The target was the UPF0125 protein BWZ07_01872 from Pseudomonadota, or possibly one domain of it: MSDSRNLQVEVVYALPDRVWRVPLVLASGSTVGDAVAASGLLDRLEDLANKPLDCGVFSQACSLNRVLQDGDRVEIYRPLLCDPKEVRRERAKR

The starting binder was a nanobody of 125 residues: QVQLVESGGGSVQAGGSLRLSCAASGSTDNLAAMGWFRQAPGKEREGVAALRIYGPSTYYANSVKGRFTVSLDNAKNTVYLQMNSLKPEDTALYYCAATKYYPKNLYNPELYEYWGQGTQVTVSA

Modelled complex:
């Protein structure tokens, strides 16, 4: 029987020429958003800062509150590059 | 769209406590951060306390550290602000804010998309 208290999952962020993979052990009941946060990628990668967080599991888009299953691979999607609201916000922060 | 409704404001003597609540409704599935801002008359709006919806990251303004605690309910759509040891300087209109953007700086109001109407907190000496 599998141990329902812990999940083994992986968070992936891929660019055309590079991929980050972060294996994680999380408590049962953890969500997609919990995995992404625990991966540390949001704080390490400038591409992801101050942008909407879009994710999927096995190539299907999902919400951050989706409950994970053991063996899930969470994929962070590459964010849109041209967002007029984002440009204004970055400029206002200087 | 997300709607935010604050409650729990009021008047209290210095040294007292209040607990603010902010319920989010609508399309809340992808909110990334929620928090509390305040504005006293004649002053700029400032970040008070905020958290990322996912993960352990929190922010507290230096003036409230040790006295205020921000927290989130189990459903992740209601944020609370427990305010202890209140001072007259804490008197302000307190706003709840939320965003689906992953804010690098939790205290920056420019990254928050959704705002409540505010609840008044008044602390008398």
């Amino acid at each position: 029987m599998s141990d329902s208290r812990n999940l083994q999952v992986e968070v992936v962020y891929a660019l055309p020429d590079r991929v980050w993979r972060v294996p994680l052990v999380l408590a049962s009941g953890s969500t997609v958003g919990d995995a992404v946060a625990a991966s540390g990628l949001l704080d390490r990668l400038e591409d992801l800062a101050n942008k909407p967080l879009d994710c999927g599991v096995f190539s299907q888009a999902c919400s951050l509150n989706r409950v994970l299953q053991d063996g899930d691979r969470v994929e962070i999607y590459r964010p849109l590059l041209c967002d007029p609201k984002e440009v204004r916000r970055e400029r206002a922060k200087r | 769209q997300v709607q935010l409704v604050e409650s729990g404001g009021g008047s209290v003597q210095a040294g007292g406590s209040l607990r603010l609540s902010c319920a989010a409704s609508g399309s809340t599935d992808n909110l990334a951060a929620m928090g509390w801002f305040r504005q006293a008359p004649g002053k700029e709006r400032e970040g008070v306390a905020a958290l990322r919806i996912y993960g352990p990251s929190t922010y507290y303004a230096n003036s409230v550290k040790g006295r205020f605690t921000v927290s989130l309910d189990n459903a992740k759509n209601t944020v609370y602000l427990q305010m202890n040891s209140l001072k007259p300087e804490d008197t302000a209109l307190y706003y709840c804010a939320a965003t689906k953007y992953y804010p690098k700086n939790l205290y920056n109001p420019e990254l928050y998309e959704y705002w409540g109407q505010g609840t008044q907190v008044t602390v008398s000496a």

The site spanned helical target residues, including Gly33, Asp34, Leu42 and Asp43, and two loop stretches, Ala49 to Pro52 and Ser63 to Asn65. The nanobody met it with all three of its variable loops, or CDRs. Asp29 and Asn30 of CDR1 lay along the Ser63 stretch, Tyr54 of CDR2 rested on Gly33, Asp34 and Leu64, and CDR3 gathered around Asn50. Residues are numbered sequentially along each chain, not by an antibody scheme.

Every structure and binding outcome here was computed, and nothing was measured. Each trial altered the best design so far, called the template, and was compared with it.

The first trial, p.Gly55Val in CDR2, ranked lower than the starting design. The glycine had only grazed the target's Asp34 and Ala37, and the valine variant could not be placed on the target with confidence. Glycine needs little room and allows backbone angles that other residues resist, so a branched side chain may have crowded the helix or strained the loop.

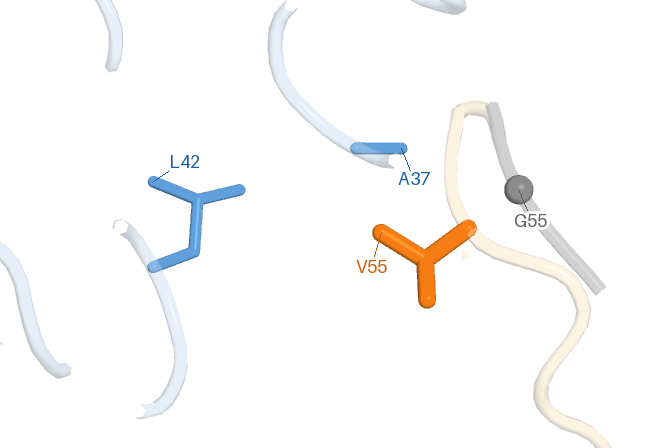
The p.Gly55Val substitution near Ala37 and Leu42, with the old side chain in gray, the new one in orange and target residues in blue. Only one of the repeated predictions is pictured each time, with dashes for its possible hydrogen bonds; the text follows the consensus of the predictions, so the two can differ.

The pair p.Tyr54Glu/p.Pro103Lys was computed to be unfavorable. Tyr54 had packed against the target's Gly33, Asp34 and Leu64 and hydrogen-bonded to the backbone of Asn65, while Pro103 in CDR3 had just brushed Asn50. No reliable pose emerged for the variant. Glutamate would bring a negative charge close to Asp34, and losing proline could loosen CDR3, but the two effects could not be separated.

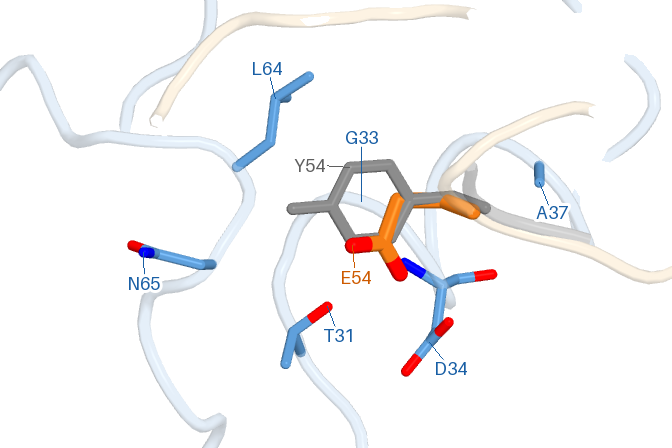
The p.Tyr54Glu substitution, laid onto the earlier design's pose, near the target's Gly33, Asp34, Leu64 and Asn65.

With p.Asp29Glu/p.Tyr102Leu, the ranking stayed about the same. Glu29 still touched the target's Ser63 but lacked the aspartate's hydrogen bond to Asn65. Leu102 gave up the tyrosine's hydrogen bond to Asp43, yet kept the packing on Leu42 and the backbone hydrogen bonds with Asn50 and Lys51, which need no particular side chain. Elsewhere, the binder's Tyr54 lost its bond to Asn65, and its Arg52 formed a salt bridge with Asp43 that may have offset the losses. The starting design remained the template.

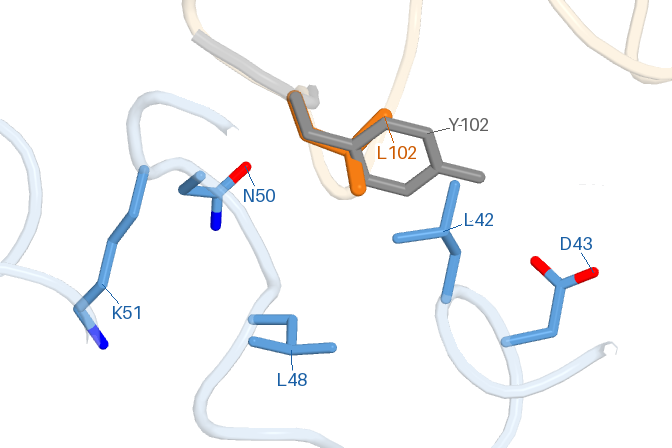
The p.Tyr102Leu substitution beside the target's Leu42, Asp43, Asn50 and Lys51.

The CDR3 pair p.Lys100Arg/p.Tyr107Phe was expected to give a far stronger binder. Lys100 had only skimmed the target's Lys51, Pro52 and Leu53, whereas Arg100 made a backbone-to-backbone hydrogen bond with Leu53. Position 107 had no steady contact with either ring. These contacts explain little of so large a gain, and neither substitution could claim it alone. Both were carried forward in the new template.

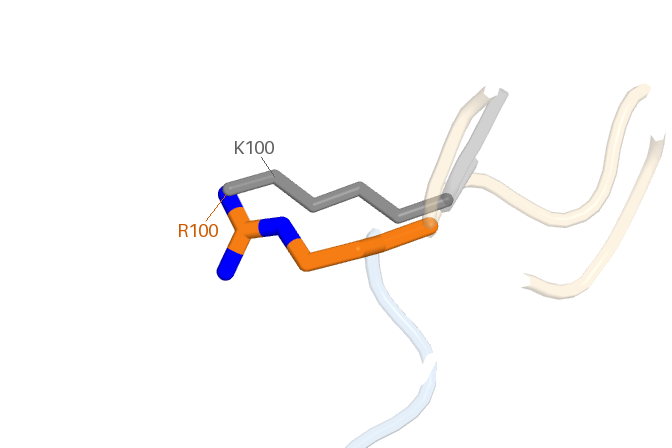
The p.Lys100Arg substitution, with no target residue close enough to be drawn.

Next came p.Tyr54Leu, which ranked far lower. The tyrosine's packing on the target's Gly33, Asp34 and Leu64 gave way to a complex with no dependable pose. A glycine in a helix leaves a shallow surface on which a flat ring can lie. Leucine is hydrophobic too, but it is shorter and branched, and probably could not cover that surface.

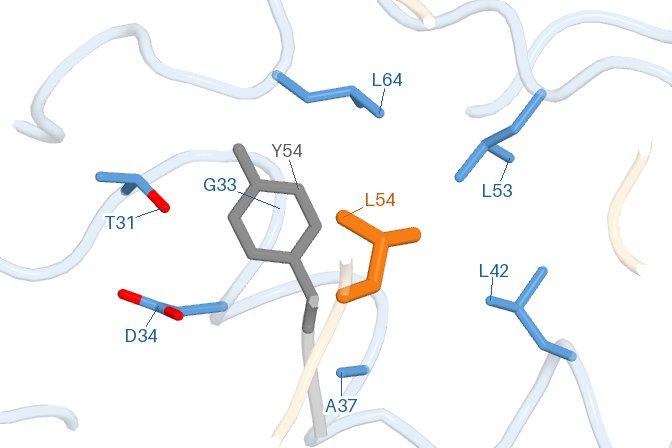
The p.Tyr54Leu substitution among target residues including Gly33, Asp34, Leu53 and Leu64.

By the model, p.Tyr54Ser/p.Leu111Lys was much less likely to bind, and its position on the target was uncertain. Serine kept a hydroxyl but discarded the ring that had covered Gly33 and Leu64. In CDR3, lysine put a charge where Leu111 had leaned on the target's Asn50. Losing the ring could have been enough, given the previous trial, though the lysine may have contributed.

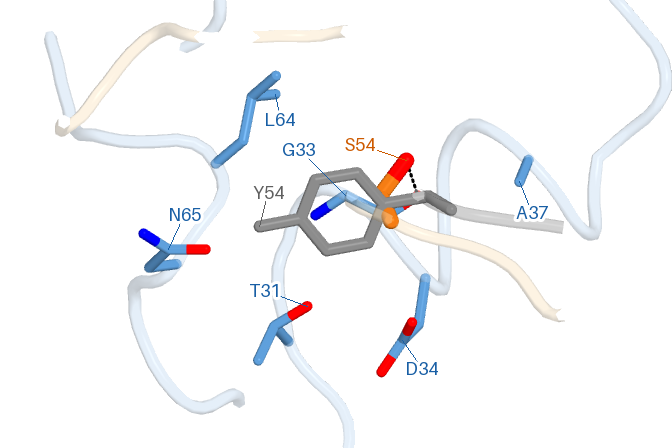
The p.Tyr54Ser substitution facing the target's Gly33, Asp34, Leu64 and Asn65.

The single substitution p.Tyr101Asn was computed to be favorable. In the template, this CDR3 tyrosine had rested on the target's Lys51 and Pro52, and the asparagine settled against Asn50 and Lys51 instead. No new hydrogen bond appeared, so a smaller side chain may simply have fitted this loop more easily. Asn101 joined the template.

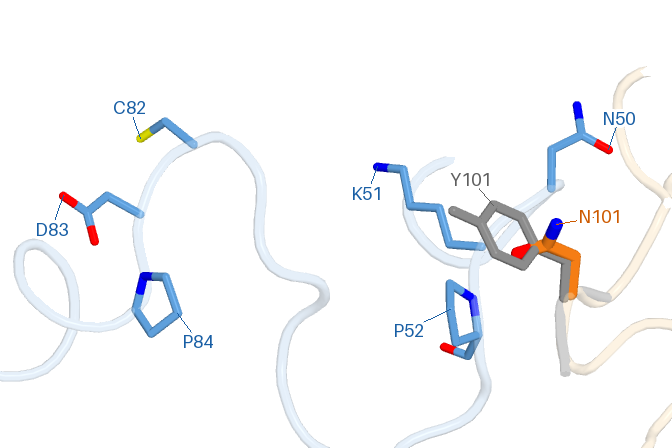
The p.Tyr101Asn substitution beside the target's Asn50, Lys51 and Pro52.

Combining p.Tyr54Asp/p.Asn101Arg sent the design far down the ranking. Neither the ring's packing on Gly33, Asp34 and Leu64 nor the asparagine's on Asn50 and Lys51 could be followed into the variant, which had no trustworthy pose. Each substitution risked pairing like charges, aspartate near the target's Asp34 and arginine near its Lys51. With the ring also gone, the trial said little about Arg101 itself.

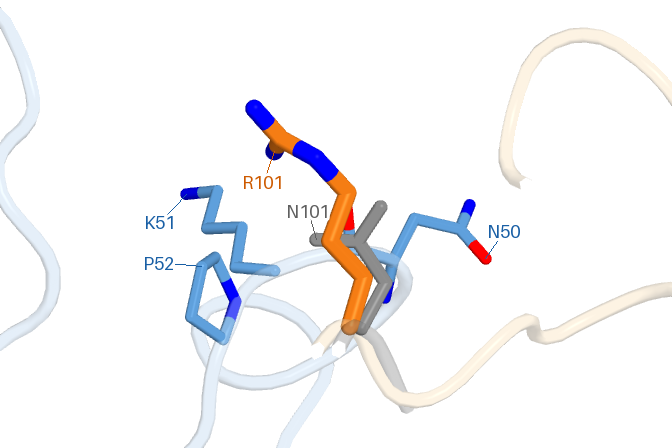
The p.Asn101Arg substitution, laid onto the earlier design's pose, near the target's Asn50, Lys51 and Pro52.

A much weaker binder was expected from p.Pro103Tyr. The proline had made only glancing contact with the target's Asn50, yet without it the nanobody found no convincing placement. It sat between the binder's Tyr102 and Lys104, both of which hydrogen-bonded to the target through their backbones. Its rigidity may have held them in register, or tyrosine may have been too bulky for the spot.

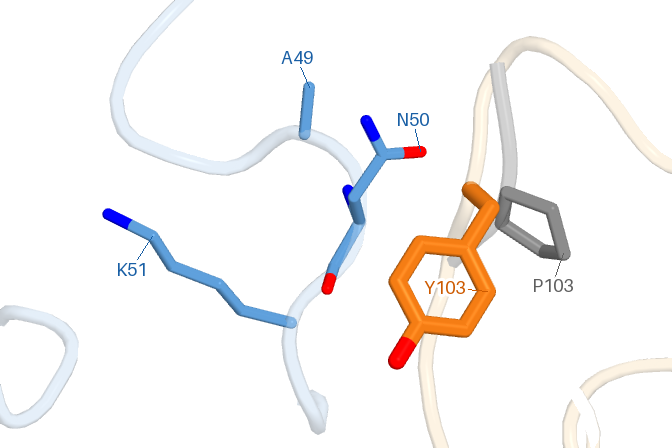
The p.Pro103Tyr substitution, laid onto the earlier design's pose, near the target's Ala49, Asn50 and Lys51.

The substitution p.Asn101Leu was computed to be roughly neutral. Contact shifted from the target's Asn50 and Lys51 to Lys51 and Pro52, the same residues the tyrosine had touched. Leucine and asparagine are similar in size but differ in polarity, which suggested that modest size mattered more here than polarity or the exact partners. The template kept Asn101.

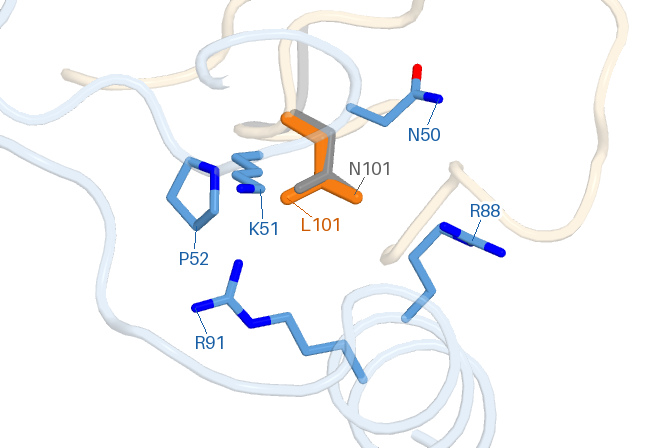
The p.Asn101Leu substitution near the target's Asn50, Lys51 and Pro52, with the old binder laid onto the new pose.

In CDR2, p.Gly55Thr ranked far lower. The glycine had barely reached the target's Ala37, and the threonine variant had no well-defined pose. Threonine is a polar counterpart of valine, branched at the same carbon, so the two results together pointed to shape or backbone freedom as the likely constraint.

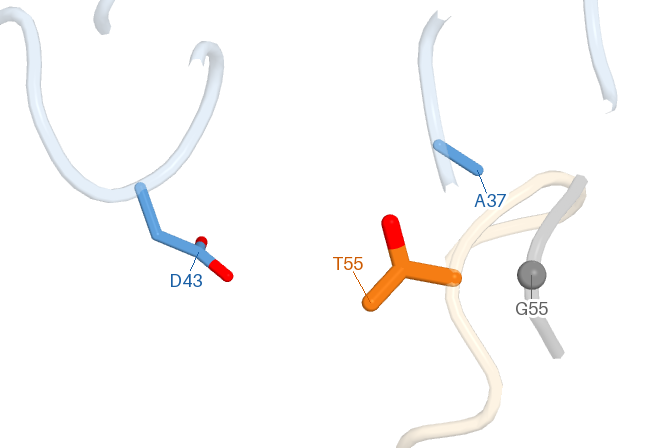
The p.Gly55Thr substitution near the target's Ala37 and Asp43.

The model judged p.Arg100Trp less likely to bind. In this template, Arg100 was only lightly in touch with the target's Lys51, Pro52 and Leu53. Tryptophan packed on Pro52 and reached Arg88 and Arg91, near the target's C-terminus. The added packing did not explain the decline, and it showed that touching more of a target need not improve a prediction.

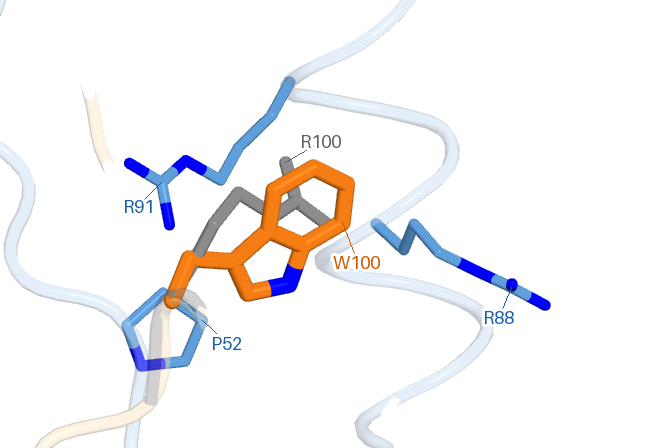
The p.Arg100Trp substitution with the target's Pro52, Arg88 and Arg91, the old binder laid onto the new pose.

In CDR1, p.Asp29Tyr was computed to be unfavorable. The aspartate had lain against the target's Ser63 and Asn65 and hydrogen-bonded to the latter. Tyrosine retained only Ser63, and the binder's neighboring Asn30 lost its own contact with that serine. A large ring probably fitted this polar stretch less well than an acidic side chain. The missing hydrogen bond may not have been the whole reason, since Glu29 had also lacked it in a pair that held its rank.

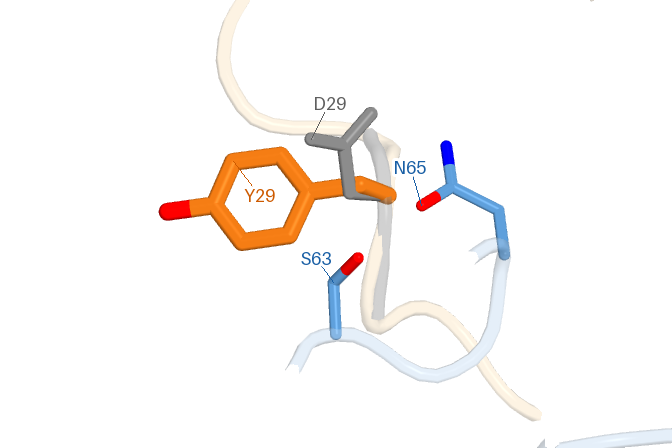
The p.Asp29Tyr substitution beside the target's Ser63 and Asn65.

The conservative substitution p.Tyr54Phe was expected to weaken binding. Phenylalanine stayed on the target's Gly33 and Leu64 but no longer touched Asp34, while the binder's Asp29 gained a backbone hydrogen bond to Asn65. The decline was milder than with leucine, and the pose remained defined. The ring therefore seemed to supply much of the fit, with tyrosine's hydroxyl adding to it, perhaps through the contact with Asp34.

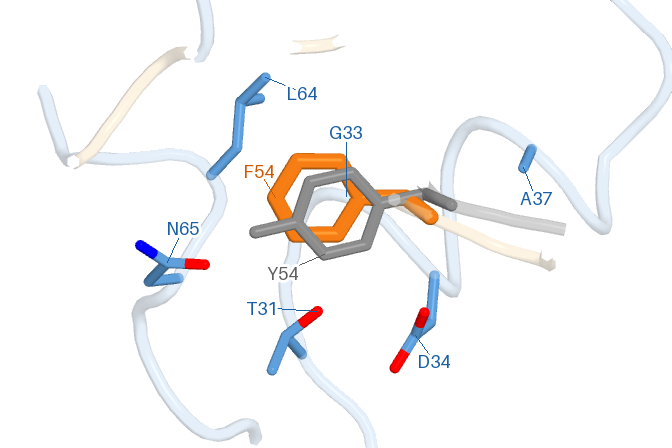
The p.Tyr54Phe substitution near the target's Gly33, Asp34, Leu64 and Asn65.

Together, p.Asp29Glu/p.Tyr54Leu ranked far below the template. The substitutions altered both the aspartate bonded to the target's Asn65 and the ring lying on Gly33, Asp34 and Leu64, and no credible pose was found. Leu54 alone had done much the same on an earlier template, so it was the likelier cause, and the longer acid at position 29 did not rescue it.

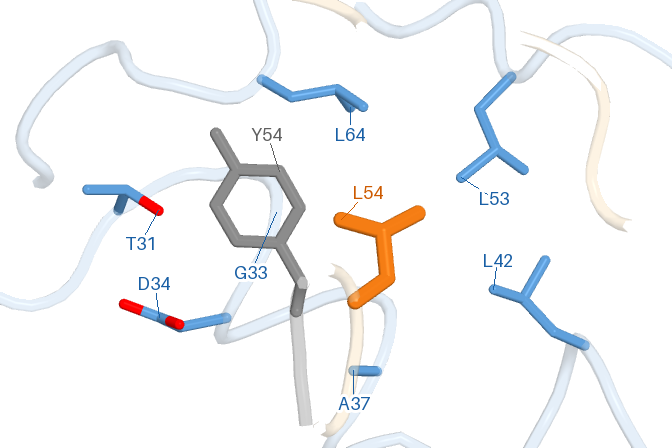
The p.Tyr54Leu substitution, laid onto the earlier design's pose, near the target's Gly33, Asp34, Leu53 and Leu64.

With p.Ala32Leu in CDR1, the nanobody was more likely to bind, by the model. Alanine had made no steady contact, but leucine reached the target's Leu53 and Leu64. The binder's Asn30 also gained packing on Leu64, and its Tyr102 on Asp43. The longer side chain plausibly filled a gap beside two hydrophobic residues, shielding them from water and letting nearby parts of the interface close up. Leu32 was carried into the template.

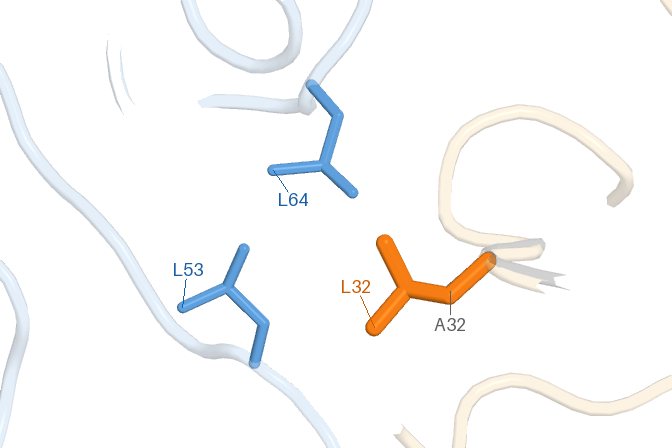
The p.Ala32Leu substitution against the target's Leu53 and Leu64, with the old binder laid onto the new pose.

The CDR3 substitution p.Tyr112Asp ranked lower. Neither residue made steady contact with the target, so the interface offered no explanation. The tyrosine may have helped support the loop from within the nanobody.

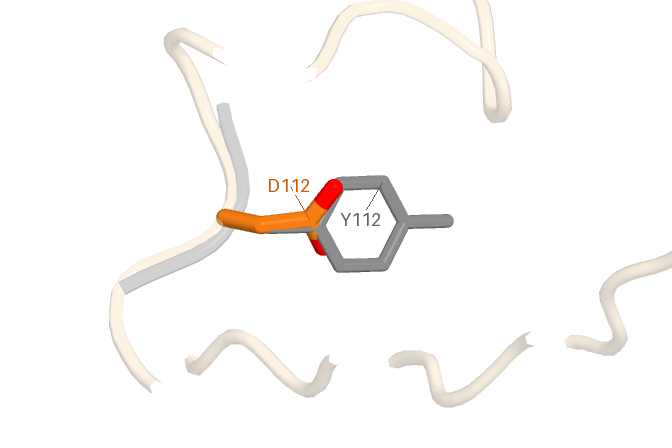
The p.Tyr112Asp substitution, with no target residue near enough to be drawn.

The pair p.Asn30Lys/p.Leu111Gly was expected to be a weaker binder. Asn30 had packed on the target's Leu64 and hydrogen-bonded to its backbone, whereas Lys30 formed a salt bridge with the target's Asp54. Gly111 lost the leucine's contact with Asn50. The binder's Tyr54 gained a hydrogen bond to Asn65, but its Asp29 let go of both Ser63 and Asn65. The new polar bonds apparently did not repay these losses, though the blame could not be assigned to one substitution.

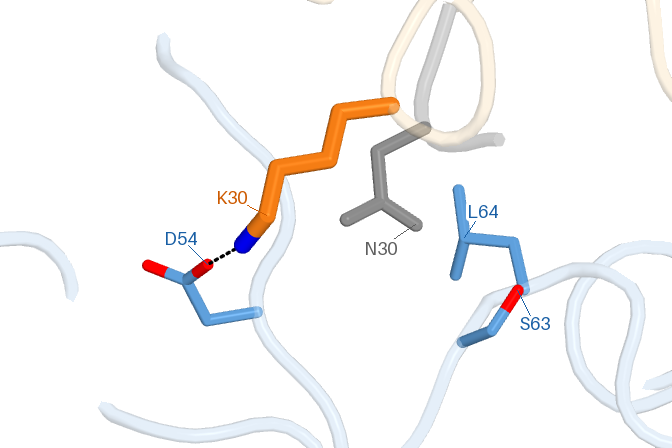
The p.Asn30Lys substitution near the target's Asp54, Ser63 and Leu64.

The substitution p.Tyr114Gln made little difference to the ranking. This CDR3 position had no steady target contact before or after, and it seemed to tolerate losing its ring. The template was left as it was.

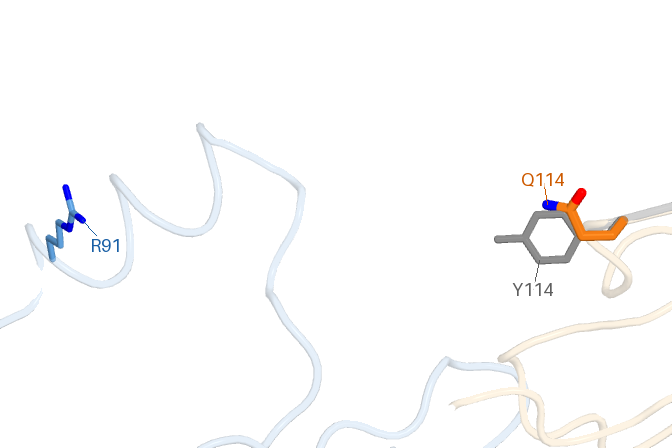
The p.Tyr114Gln substitution, with the target's Arg91 drawn nearby.

The best design overall carried p.Ala32Leu/p.Lys100Arg/p.Tyr101Asn/p.Tyr107Phe. It ranked far higher than the start, and its interface was predicted with confidence.

Its sequence was: QVQLVESGGGSVQAGGSLRLSCAASGSTDNLLAMGWFRQAPGKEREGVAALRIYGPSTYYANSVKGRFTVSLDNAKNTVYLQMNSLKPEDTALYYCAATRNYPKNLFNPELYEYWGQGTQVTVSA

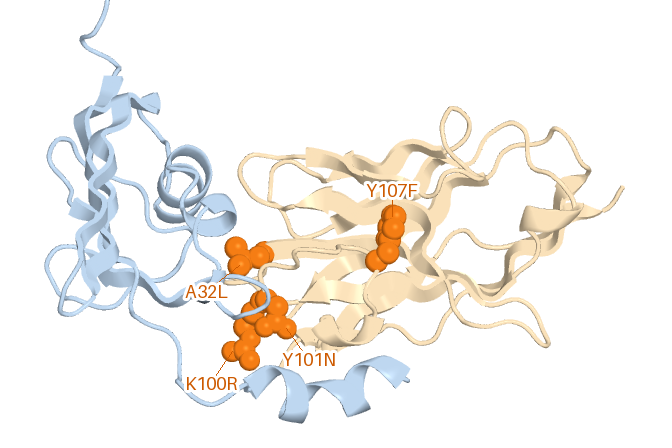
The whole final complex, with the target in pale blue, the binder in pale orange and the side chains that differ from the start as orange spheres.

Against this target, the predictions favored tyrosine at binder position 54, lying on the target's Gly33, Asp34 and Leu64, with glycine beside it at 55. In CDR1 they favored leucine at 32 to meet Leu53 and Leu64, and the short polar side chains of Asp29 and Asn30 to bond with Asn65 and the Leu64 backbone.

In CDR3 they favored a modestly sized residue at 101, asparagine or leucine, proline at 103, and Arg100 with Phe107, a benefit seen only as a pair. Tyr102 and Lys104 held the target's Asn50 loop through their backbones, while their side chains made a hydrogen bond to Asp43 and a salt bridge to Glu46, respectively. Leu111 added packing on Asn50.

The predictions weighed most heavily against losing the ring at 54, placing a branched side chain at 55 or putting tyrosine at 103. They also disfavored tyrosine at 29, tryptophan at 100, aspartate at 112, and lysine at 30 combined with glycine at 111.